The binder covered a patch of the bacterial hydrogenase maturation factor HypC made of a largely nonpolar strand surface, the loops beside it, the amino terminus and one side of a helix. The first two helices of the 83-residue minibinder, and the loop joining them, lay against it.

Target sequence: MCLGIPGRIVEISDPTRKLATIDVAGVRREVNVMCIEGDAPLDTLVGAWVLIHVGFAMSRIDEEEARATLDILAQMGEAEDEVAAMRASERMLGAER

Starting binder: SERKKLLELIRRQIKIARRLADNPKAPPEVVKEIAKDLFRDLARLAKEVGAEDPDLSPEAKSMIRLAKGLFRAVMARAEKEDD

Computed backbone of the complex, before any changes:
Amino acid sequence: MCLGIPGRIVEISDPTRKLATIDVAGVRREVNVMCIEGDAPLDTLVGAWVLIHVGFAMSRIDEEEARATLDILAQMGEAEDEVAAMRASERMLGAER
Amino acid sequence: SERKKLLELIRRQIKIARRLADNPKAPPEVVKEIAKDLFRDLARLAKEVGAEDPDLSPEAKSMIRLAKGLFRAVMARAEKEDD
């Protein structure tokens, strides 16, 4: 089970495949940003906050919304095994831990 | 309360998922995968909150209805794309 998780775009890692590296609470992940691509160049997305689900950035969100979401997710983190399972199911190779 | 904050989070994410489903740049197969996962999980989570806190049951039922309605709309739209 996985809610959308806020993250911040750090760089565009593959413009052709529409892939960006995002920072999720200090952990780097690669996500597809095709769903939030506009008419501007992809690298204008760097620094933007996004909501991520199933390896895709679903929508841009502002910093206030991102922080509120992270606060709620942290409070839910009392069931830490669920959060760890969600992370592991997304990427075992994500040994970026 | 903590559970009220969770229902608000669920509401916000349903709204964001609706915008994704209405985005013409989002490929139908991507939207379908996200809808299967996200809307189902959001509805289940809302049901758990309503079961644990009777004062929140009406709000939770509203969220479940919204999530299921959005899921149906996404699936119907995906089938229409085949025409």
């Amino acid at each position: 089970m996985c809610l959308g998780i806020p993250g911040r775009i750090v760089e565009i890692s593959d413009p052709t495949r529409k892939l960006a590296t995002i920072d999720v609470a200090g952990v780097r992940r690669e996500v597809n940003v095709m769903c939030i691509e506009g008419d501007a160049p992809l690298d204008t997305l760097v620094g933007a906050w996004v909501l991520i689900h199933v390896g895709f950035a679903m929508s841009r969100i502002d910093e206030e919304e991102a922080r509120a979401t992270l606060d709620i997710l942290a409070q839910m983190g009392e069931a830490e095994d669920e959060v760890a399972a969600m992370r592991a199911s997304e990427r075992m190779l994500g040994a970026e831990r | 309360s903590e559970r009220k904050k969770l229902l608000e989070l669920i509401r916000r994410q349903i709204k964001i998922a609706r915008r994704l489903a209405d985005n013409p740049k989002a490929p139908p197969e991507v939207v379908k995968e996200i809808a299967k996962d996200l809307f189902r999980d959001l509805a289940r989570l809302a049901k758990e909150v309503g079961a644990e806190d009777p004062d929140l049951s009406p709000e939770a039922k509203s969220m479940i209805r919204l999530a299921k309605g959005l899921f149906r709309a996404v699936m119907a739209r995906a089938e229409k794309e085949d025409d």

All structures and binding outcomes here are predictions, with no laboratory measurement behind them. Each step was compared with the incumbent, the best design so far. Substituted residues always belong to the binder, and the residues they touch to the target.

## Step 1: positions 20 and 27

Leucine 20 to isoleucine was paired with proline 27 to asparagine. The leucine, in the first helix, had rested on the target's Cys35 and Met58, and the loop proline on Met34. Predicted binding fell, and the starting design stayed. The variant could not be placed reliably; branching near the backbone or a looser loop may have spoiled the fit.

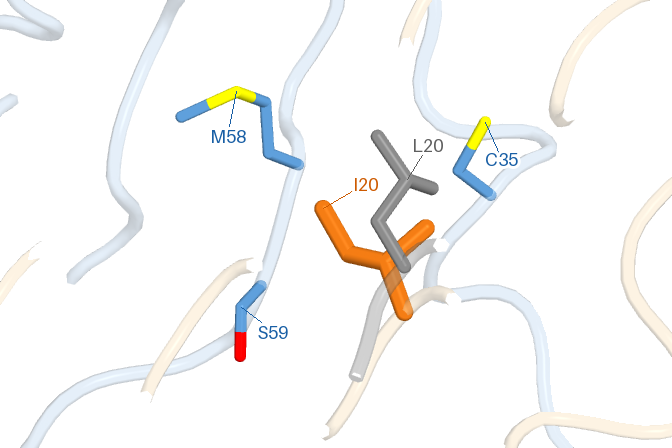
Leucine 20 to isoleucine near Cys35 and Met58, with the old side chain gray, the new one orange and target residues blue. Only one of the repeated predictions is pictured each time, with dashes for its possible hydrogen bonds; only those that persist from model to model count as bonds in the text.

## Step 2: positions 9 and 12

The first helix received leucine 9 to asparagine and arginine 12 to glutamine. Leu9 had lain against the target's Thr69 and Ile72, while Arg12 grazed Glu65. The pair reduced predicted binding and was dropped. No dependable pose emerged, but a polar amide would plausibly suit that nonpolar contact poorly.

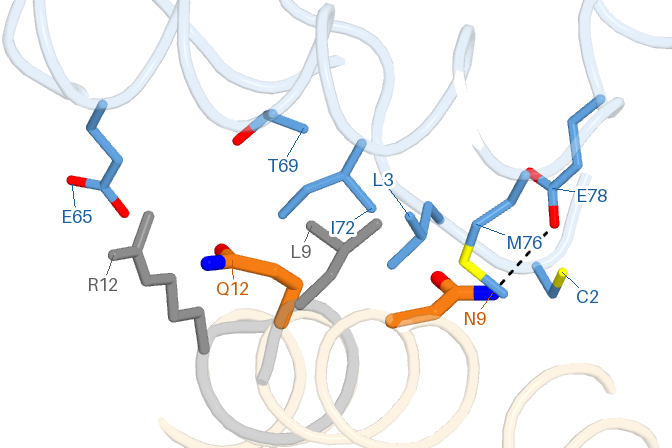
Leucine 9 to asparagine and arginine 12 to glutamine near target Glu65, Thr69 and Ile72.

## Step 3: positions 23 and 44

Asparagine 23 to lysine replaced a loop residue hydrogen-bonded to the backbone of the target's Cys35, and arginine 44 to glutamine replaced a second-helix residue lying on Met1. Predicted binding was essentially unchanged, so the incumbent stood. Lys23 leaned on Cys35 without the hydrogen bond and Gln44 had no lasting partner, suggesting that neither original contact was critical.

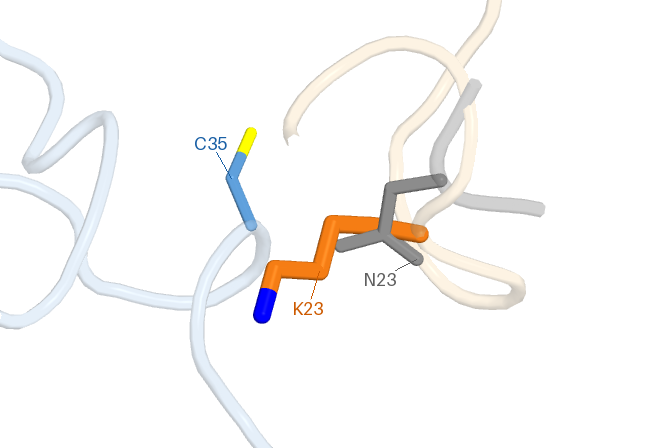
Asparagine 23 to lysine beside target Cys35.

## Step 4: positions 37, 44 and 45

Aspartate 37 to histidine, arginine 44 to serine and leucine 45 to valine altered second-helix residues that had touched the target's Val54, Met1 and Leu3, respectively. With predicted binding about level, none was kept. His37 met both His53 and Val54, while the shorter residues lost contact. Either this end of the helix contributed little, or the histidine compensated.

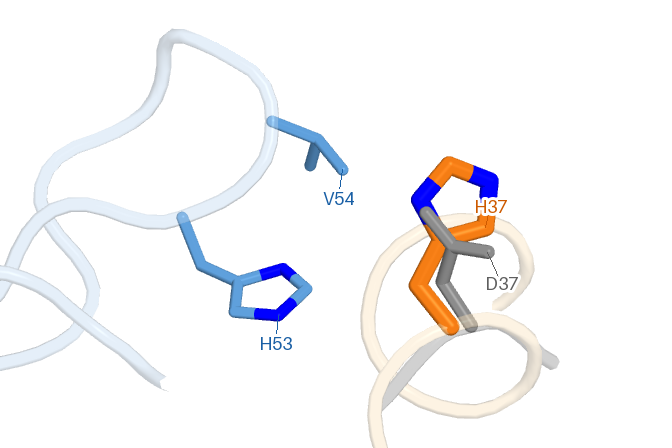
Aspartate 37 to histidine beside target His53 and Val54.

## Step 5: positions 9, 37 and 38

Leucine 9 to phenylalanine came with aspartate 37 to serine and leucine 38 to isoleucine. In the incumbent, Leu9 met the target's Thr69 and Ile72, Asp37 met Val54, and Leu38 met His53 and Met58. Predicted binding was reduced, and the set was discarded. The pose was uncertain, though both leucine replacements stayed nonpolar, hinting that shape mattered too.

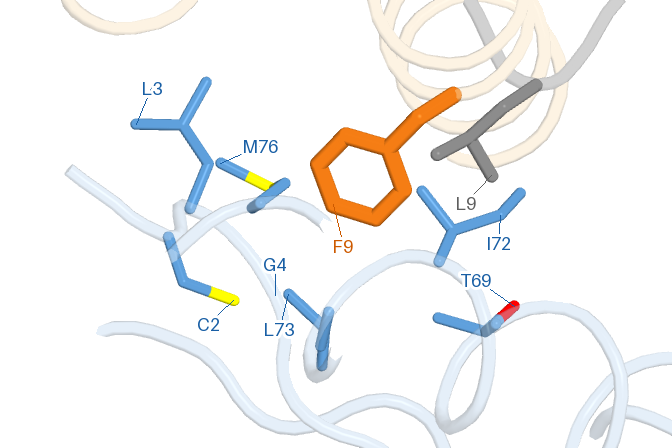
Leucine 9 to phenylalanine near target Leu3, Thr69 and Ile72.

## Step 6: positions 16 and 23

Isoleucine 16 to phenylalanine was combined with asparagine 23 to glutamine. Ile16, in the first helix, had covered the target's Leu51 and Met58, and Asn23 had bonded to the Cys35 backbone. Predicted binding improved, making this the incumbent.

Phe16 lay across Leu51, Ile61 and Glu65, with a backbone hydrogen bond to Ser59, whereas Gln23 only brushed the target. The binder's Lys15 and Arg19 gained salt bridges to the target's Glu65, and Arg19 bonded to its Arg60 backbone. The ring may have reseated the helix, although its effect was not isolated.

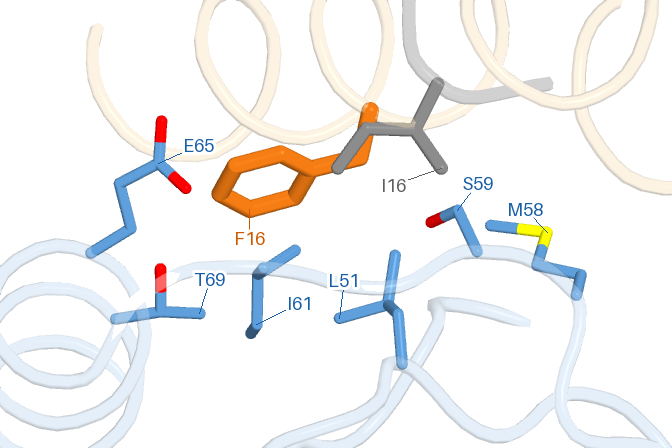
Isoleucine 16 to phenylalanine among target Leu51, Ser59, Ile61 and Glu65.

## Step 7: positions 2, 33 and 42

The substitutions were glutamate 2 to arginine, glutamate 33 to phenylalanine and leucine 42 to methionine. Neither glutamate had a steady partner, and Leu42 by now only skimmed the target's Leu3. Together they improved predicted binding and were carried forward. Arg2 reached Glu80, Phe33 covered Val54 and Phe56, and Met42 remained marginal. Burying more nonpolar surface and placing positive charge near an acidic stretch could both have helped.

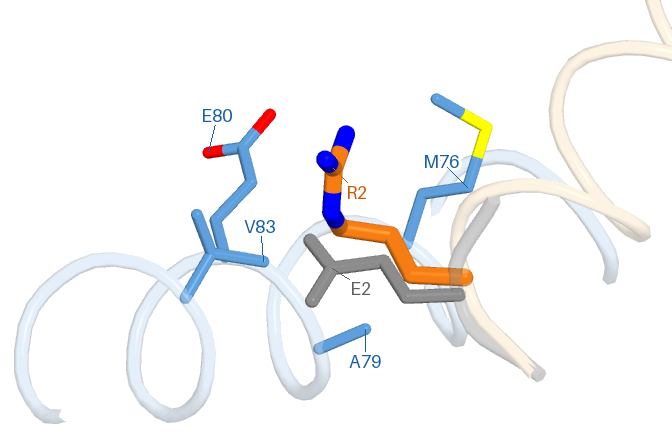
Glutamate 2 to arginine near target Met76 and Glu80, with the binders overlaid.

## Step 8: positions 25 and 37

Lysine 25 to aspartate accompanied aspartate 37 to serine. The loop lysine had formed a salt bridge with the target's Asp39; Asp37 had hydrogen-bonded to His53 and touched Val54. Predicted binding declined, and neither was adopted. Ser37 kept the hydrogen bond, but Asp25 set a negative charge beside Asp39, making repulsion the likelier cause.

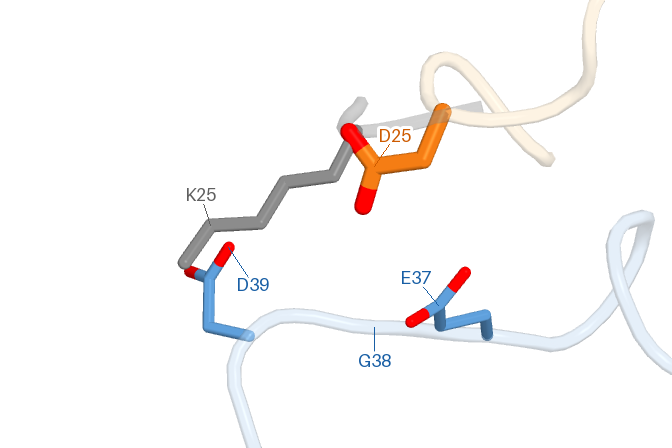
Lysine 25 to aspartate near target Glu37, Gly38 and Asp39.

## Step 9: positions 17 and 37

Alanine 17 to glycine removed a light first-helix contact with the target's Met58, and aspartate 37 to lysine replaced a partner of His53 and Val54. A large reduction in predicted binding left the incumbent in place. Gly17 had no steady contact, Lys37 just reached Met1 and Cys2, and the binder's Phe16 lost its bond to Ser59. Glycine may have weakened the helix, and lysine may have been too long to engage His53.

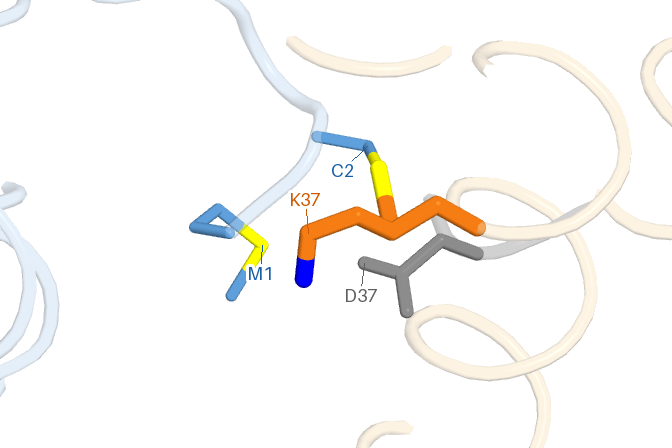
Aspartate 37 to lysine near target Met1 and Cys2, with the binders overlaid.

## Step 10: positions 6, 19 and 23

Leucine 6 to asparagine, arginine 19 to lysine and glutamine 23 to valine came together. Leu6 had rested on the target's Met76, Arg19 had engaged Ser59, the Arg60 backbone and Glu65, and Gln23 had brushed Cys35 and Ile36. Predicted binding dropped sharply, and all were rejected. No trustworthy complex was obtained. Asparagine gives up nonpolar surface and lysine lacks arginine's spread of hydrogen-bond donors, so either could have contributed.

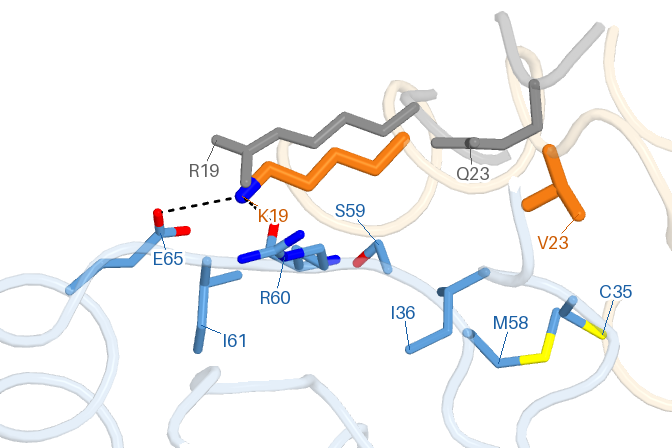
Arginine 19 to lysine and glutamine 23 to valine near target Cys35, Arg60 and Glu65.

## Step 11: positions 37 and 41

Aspartate 37 to serine returned, now with aspartate 41 to alanine. These second-helix acids had contacted the target's His53 and Val54, and its Cys2, respectively. Predicted binding was improved, and both joined the incumbent. Ser37 lay against His53 and retained the hydrogen bond, while Ala41 lightly touched Cys2 and Leu3. Shedding charges that are costly to bury may explain the gain. The result also pointed to Asp25 as the liability in step 8.

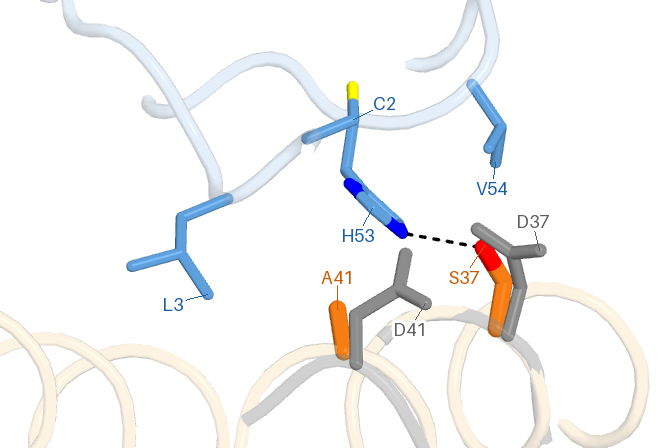
Aspartate 37 to serine and aspartate 41 to alanine near target Cys2, Leu3 and His53.

## Step 12: positions 26 and 30

Alanine 26 to isoleucine changed a loop residue touching the target's Cys35, and valine 30 to proline changed a neighbor of Met34, Cys35 and Phe56. The pair improved predicted binding and was retained. Ile26 had no stable partner, but Pro30 held Met34 and Phe56. The binder's Pro27 now met Cys35, and its Gln23 bonded to that residue's backbone. Proline, well tolerated at the start of a helix, may have steadied the turn.

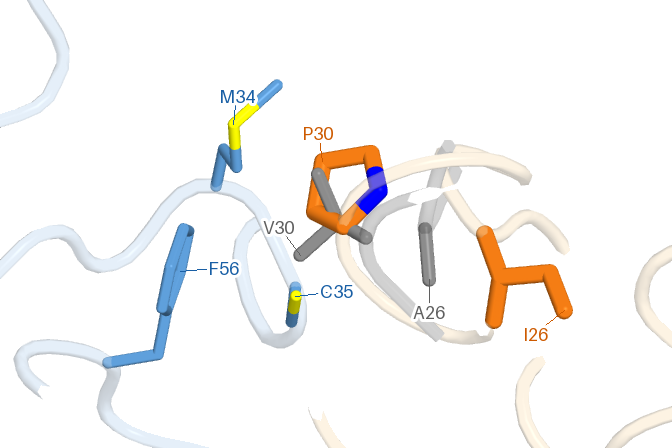
Valine 30 to proline and alanine 26 to isoleucine near target Met34, Cys35 and Phe56.

## Step 13: positions 5 and 20

Lysine 5 to histidine was tried with leucine 20 to valine. Lys5 had hydrogen-bonded to the target's Gln75 and lain along Met76, while Leu20 covered Cys35 and Met58. Predicted binding was greatly reduced, and the incumbent remained. The variant's position was unresolved; both shorter side chains may have lacked the necessary reach.

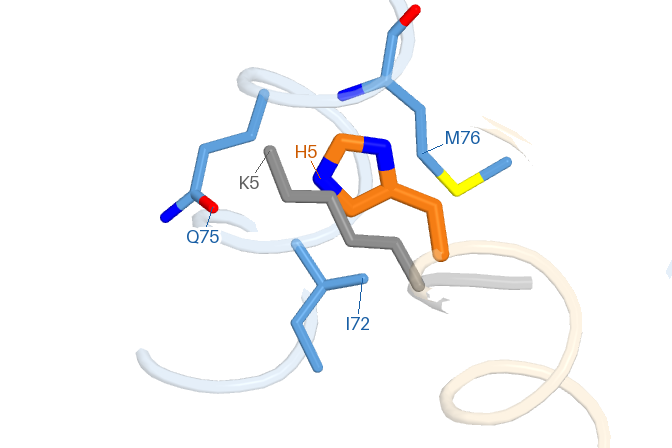
Lysine 5 to histidine, overlaid near target Gln75 and Met76.

## Step 14: positions 33 and 34

Phenylalanine 33 to valine and isoleucine 34 to tyrosine altered second-helix neighbors. Phe33 had covered the target's Val54 and Phe56, and Ile34 its Cys35, Phe56 and Met58. The variant was set aside after a steep fall in predicted binding. Both new residues reached only His53, the valine barely, and the binder's Phe16 lost its Ser59 bond. Uncovering the nonpolar patch around Phe56 probably hurt.

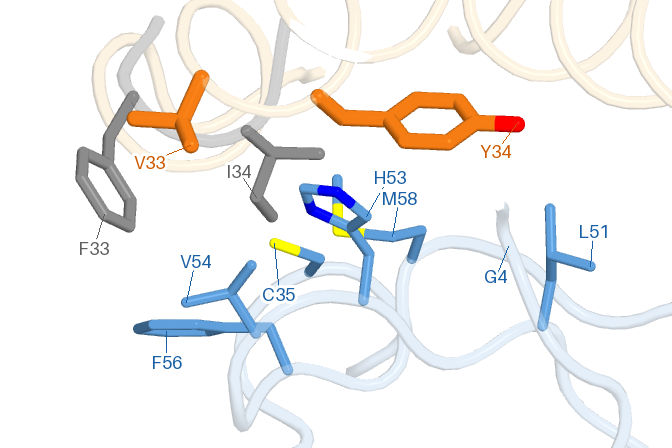
Isoleucine 34 to tyrosine and phenylalanine 33 to valine near target His53, Phe56 and Met58.

## Step 15: positions 2 and 20

Arginine 2 to glutamate was paired with leucine 20 to glutamate. Arg2 had bonded to the backbone of the target's Met76, and Leu20 had sat on Cys35 and Met58. Predicted binding suffered a large reduction, and neither was kept. No credible pose was found. Since earlier designs had tolerated Glu2, charge at the nonpolar site of Leu20 was the stronger suspect.

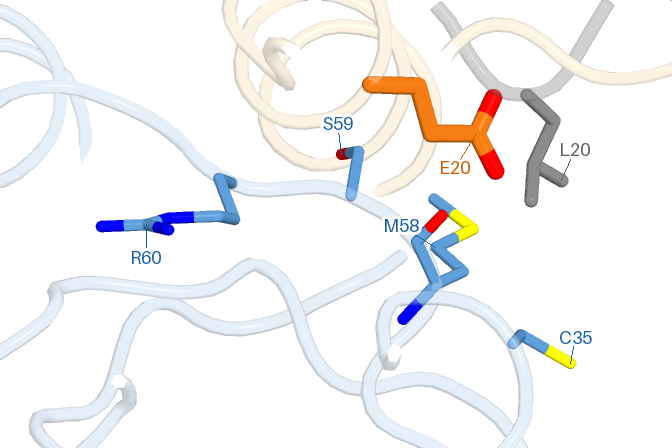
Leucine 20 to glutamate, overlaid near target Cys35 and Met58.

## Step 16: positions 5 and 41

Lysine 5 to phenylalanine replaced the partner of the target's Gln75 and Met76, and alanine 41 to isoleucine replaced a residue now against Met1. This greatly reduced predicted binding, so the incumbent held. The arrangement was uncertain, but phenylalanine cannot supply lysine's hydrogen bond, and isoleucine may have crowded the target's amino terminus.

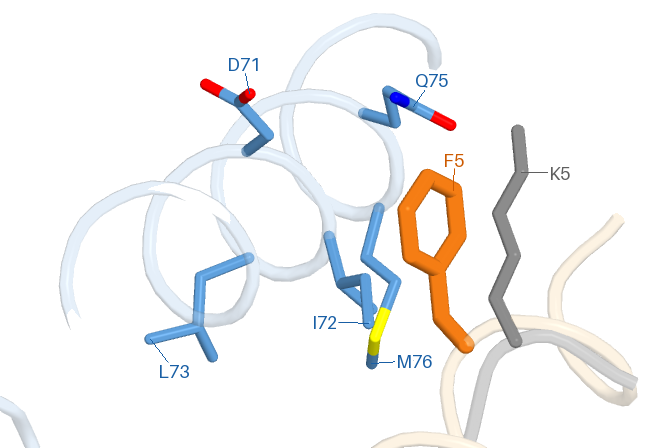
Lysine 5 to phenylalanine, overlaid near target Ile72, Gln75 and Met76.

## Step 17: positions 20 and 38

Leucine 20 to phenylalanine came with leucine 38 to phenylalanine. Leu20 had touched the target's Cys35 and Met58; Leu38 had touched Leu3, His53 and Met58, with a backbone hydrogen bond to His53. Predicted binding was lower, and the leucines stayed. Phe20 lost Cys35, Phe38 traded Leu3 for Leu51, and the binder's Gln13 lost Leu51. The rings may have displaced neighboring packing.

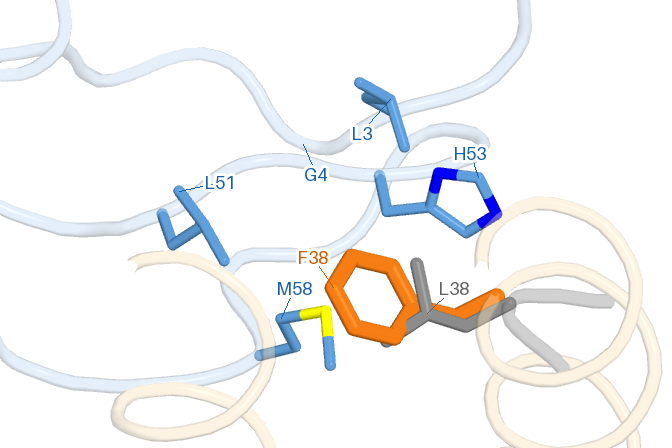
Leucine 38 to phenylalanine among target Leu3, Leu51, His53 and Met58.

## Step 18: positions 34 and 38

Isoleucine 34 to glutamate and leucine 38 to valine changed residues that shared the target's Met58, the former also touching Cys35 and Phe56, the latter Leu3 and His53. Predicted binding fell heavily, and the pair was discarded. Without a reliable pose, a buried charge and an underfilled site were only plausible explanations.

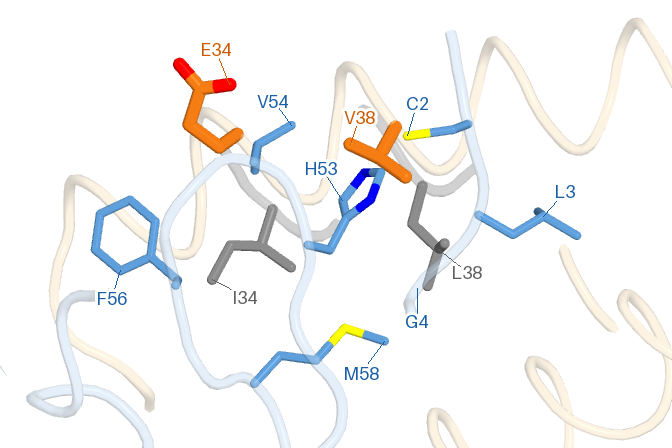
Isoleucine 34 to glutamate and leucine 38 to valine, overlaid near target His53, Phe56 and Met58.

## Step 19: positions 34 and 75

Isoleucine 34 to leucine accompanied methionine 75 to valine. Ile34 had contacted the target's Cys35, Phe56 and Met58, while Met75, in the third helix, had no steady partner. Predicted binding was reduced, and the incumbent was retained. Leu34 exchanged Cys35 for His53, and the binder's Gln23 and Phe33 lost their hold on Cys35 and Phe56, respectively. Isoleucine's shape probably mattered, though Val75, still off the interface, could have affected the fold.

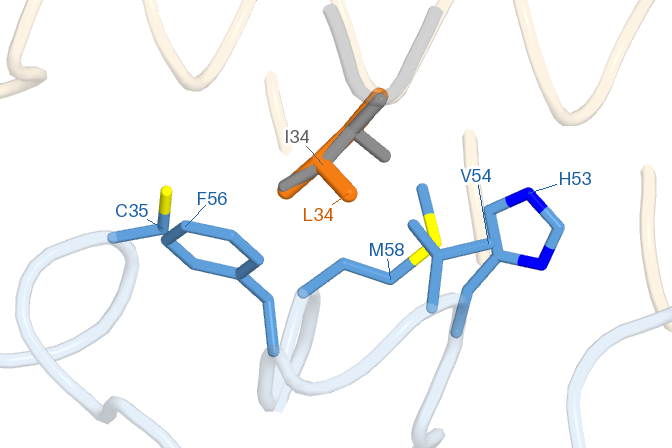
Isoleucine 34 to leucine among target Cys35, His53, Phe56 and Met58.

## The resulting design

The best design was that of step 12, which combined the substitutions from steps 6, 7, 11 and 12. Its predicted binding was greatly improved over the start, and its interface was modelled with confidence.

Final binder: SRRKKLLELIRRQIKFARRLADQPKIPPEPVKFIAKSLFRAMARLAKEVGAEDPDLSPEAKSMIRLAKGLFRAVMARAEKEDD

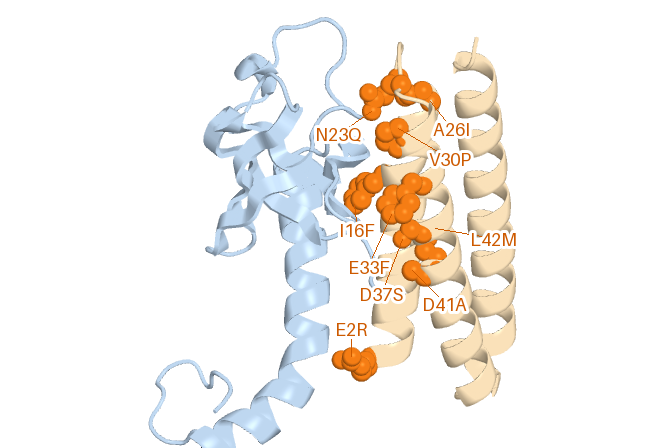
The whole final complex, with the target pale blue, the binder pale orange and side chains that differ from the start as orange spheres.

## What the predictions favored

Because substitutions came in groups, preferences at single positions remained inferences. The predictions favored a closely fitted nonpolar center, with the binder's Leu20, Ile34 and Leu38 around the target's Met58. Aromatic rings suited its flanks: binder Phe16 on Leu51 and Ile61, and Phe33 on Val54 and Phe56. The binder's Leu6 and Leu9 covered the target helix, and Pro30 lay by Met34.

At the rim, the predictions favored long, basic binder residues: Arg2 and Lys5 near the target's Met76 and Gln75, and Lys15 and Arg19 at its Glu65. Small, uncharged residues suited binder positions 37 and 41, with serine bonding to the target's His53.

They argued against charge in the nonpolar center, an acid facing the target's Asp39, glycine at binder position 17, and rings at position 5. Every variant that reshaped binder position 20, 34 or 38 had lower predicted binding, even when the replacement was another nonpolar side chain.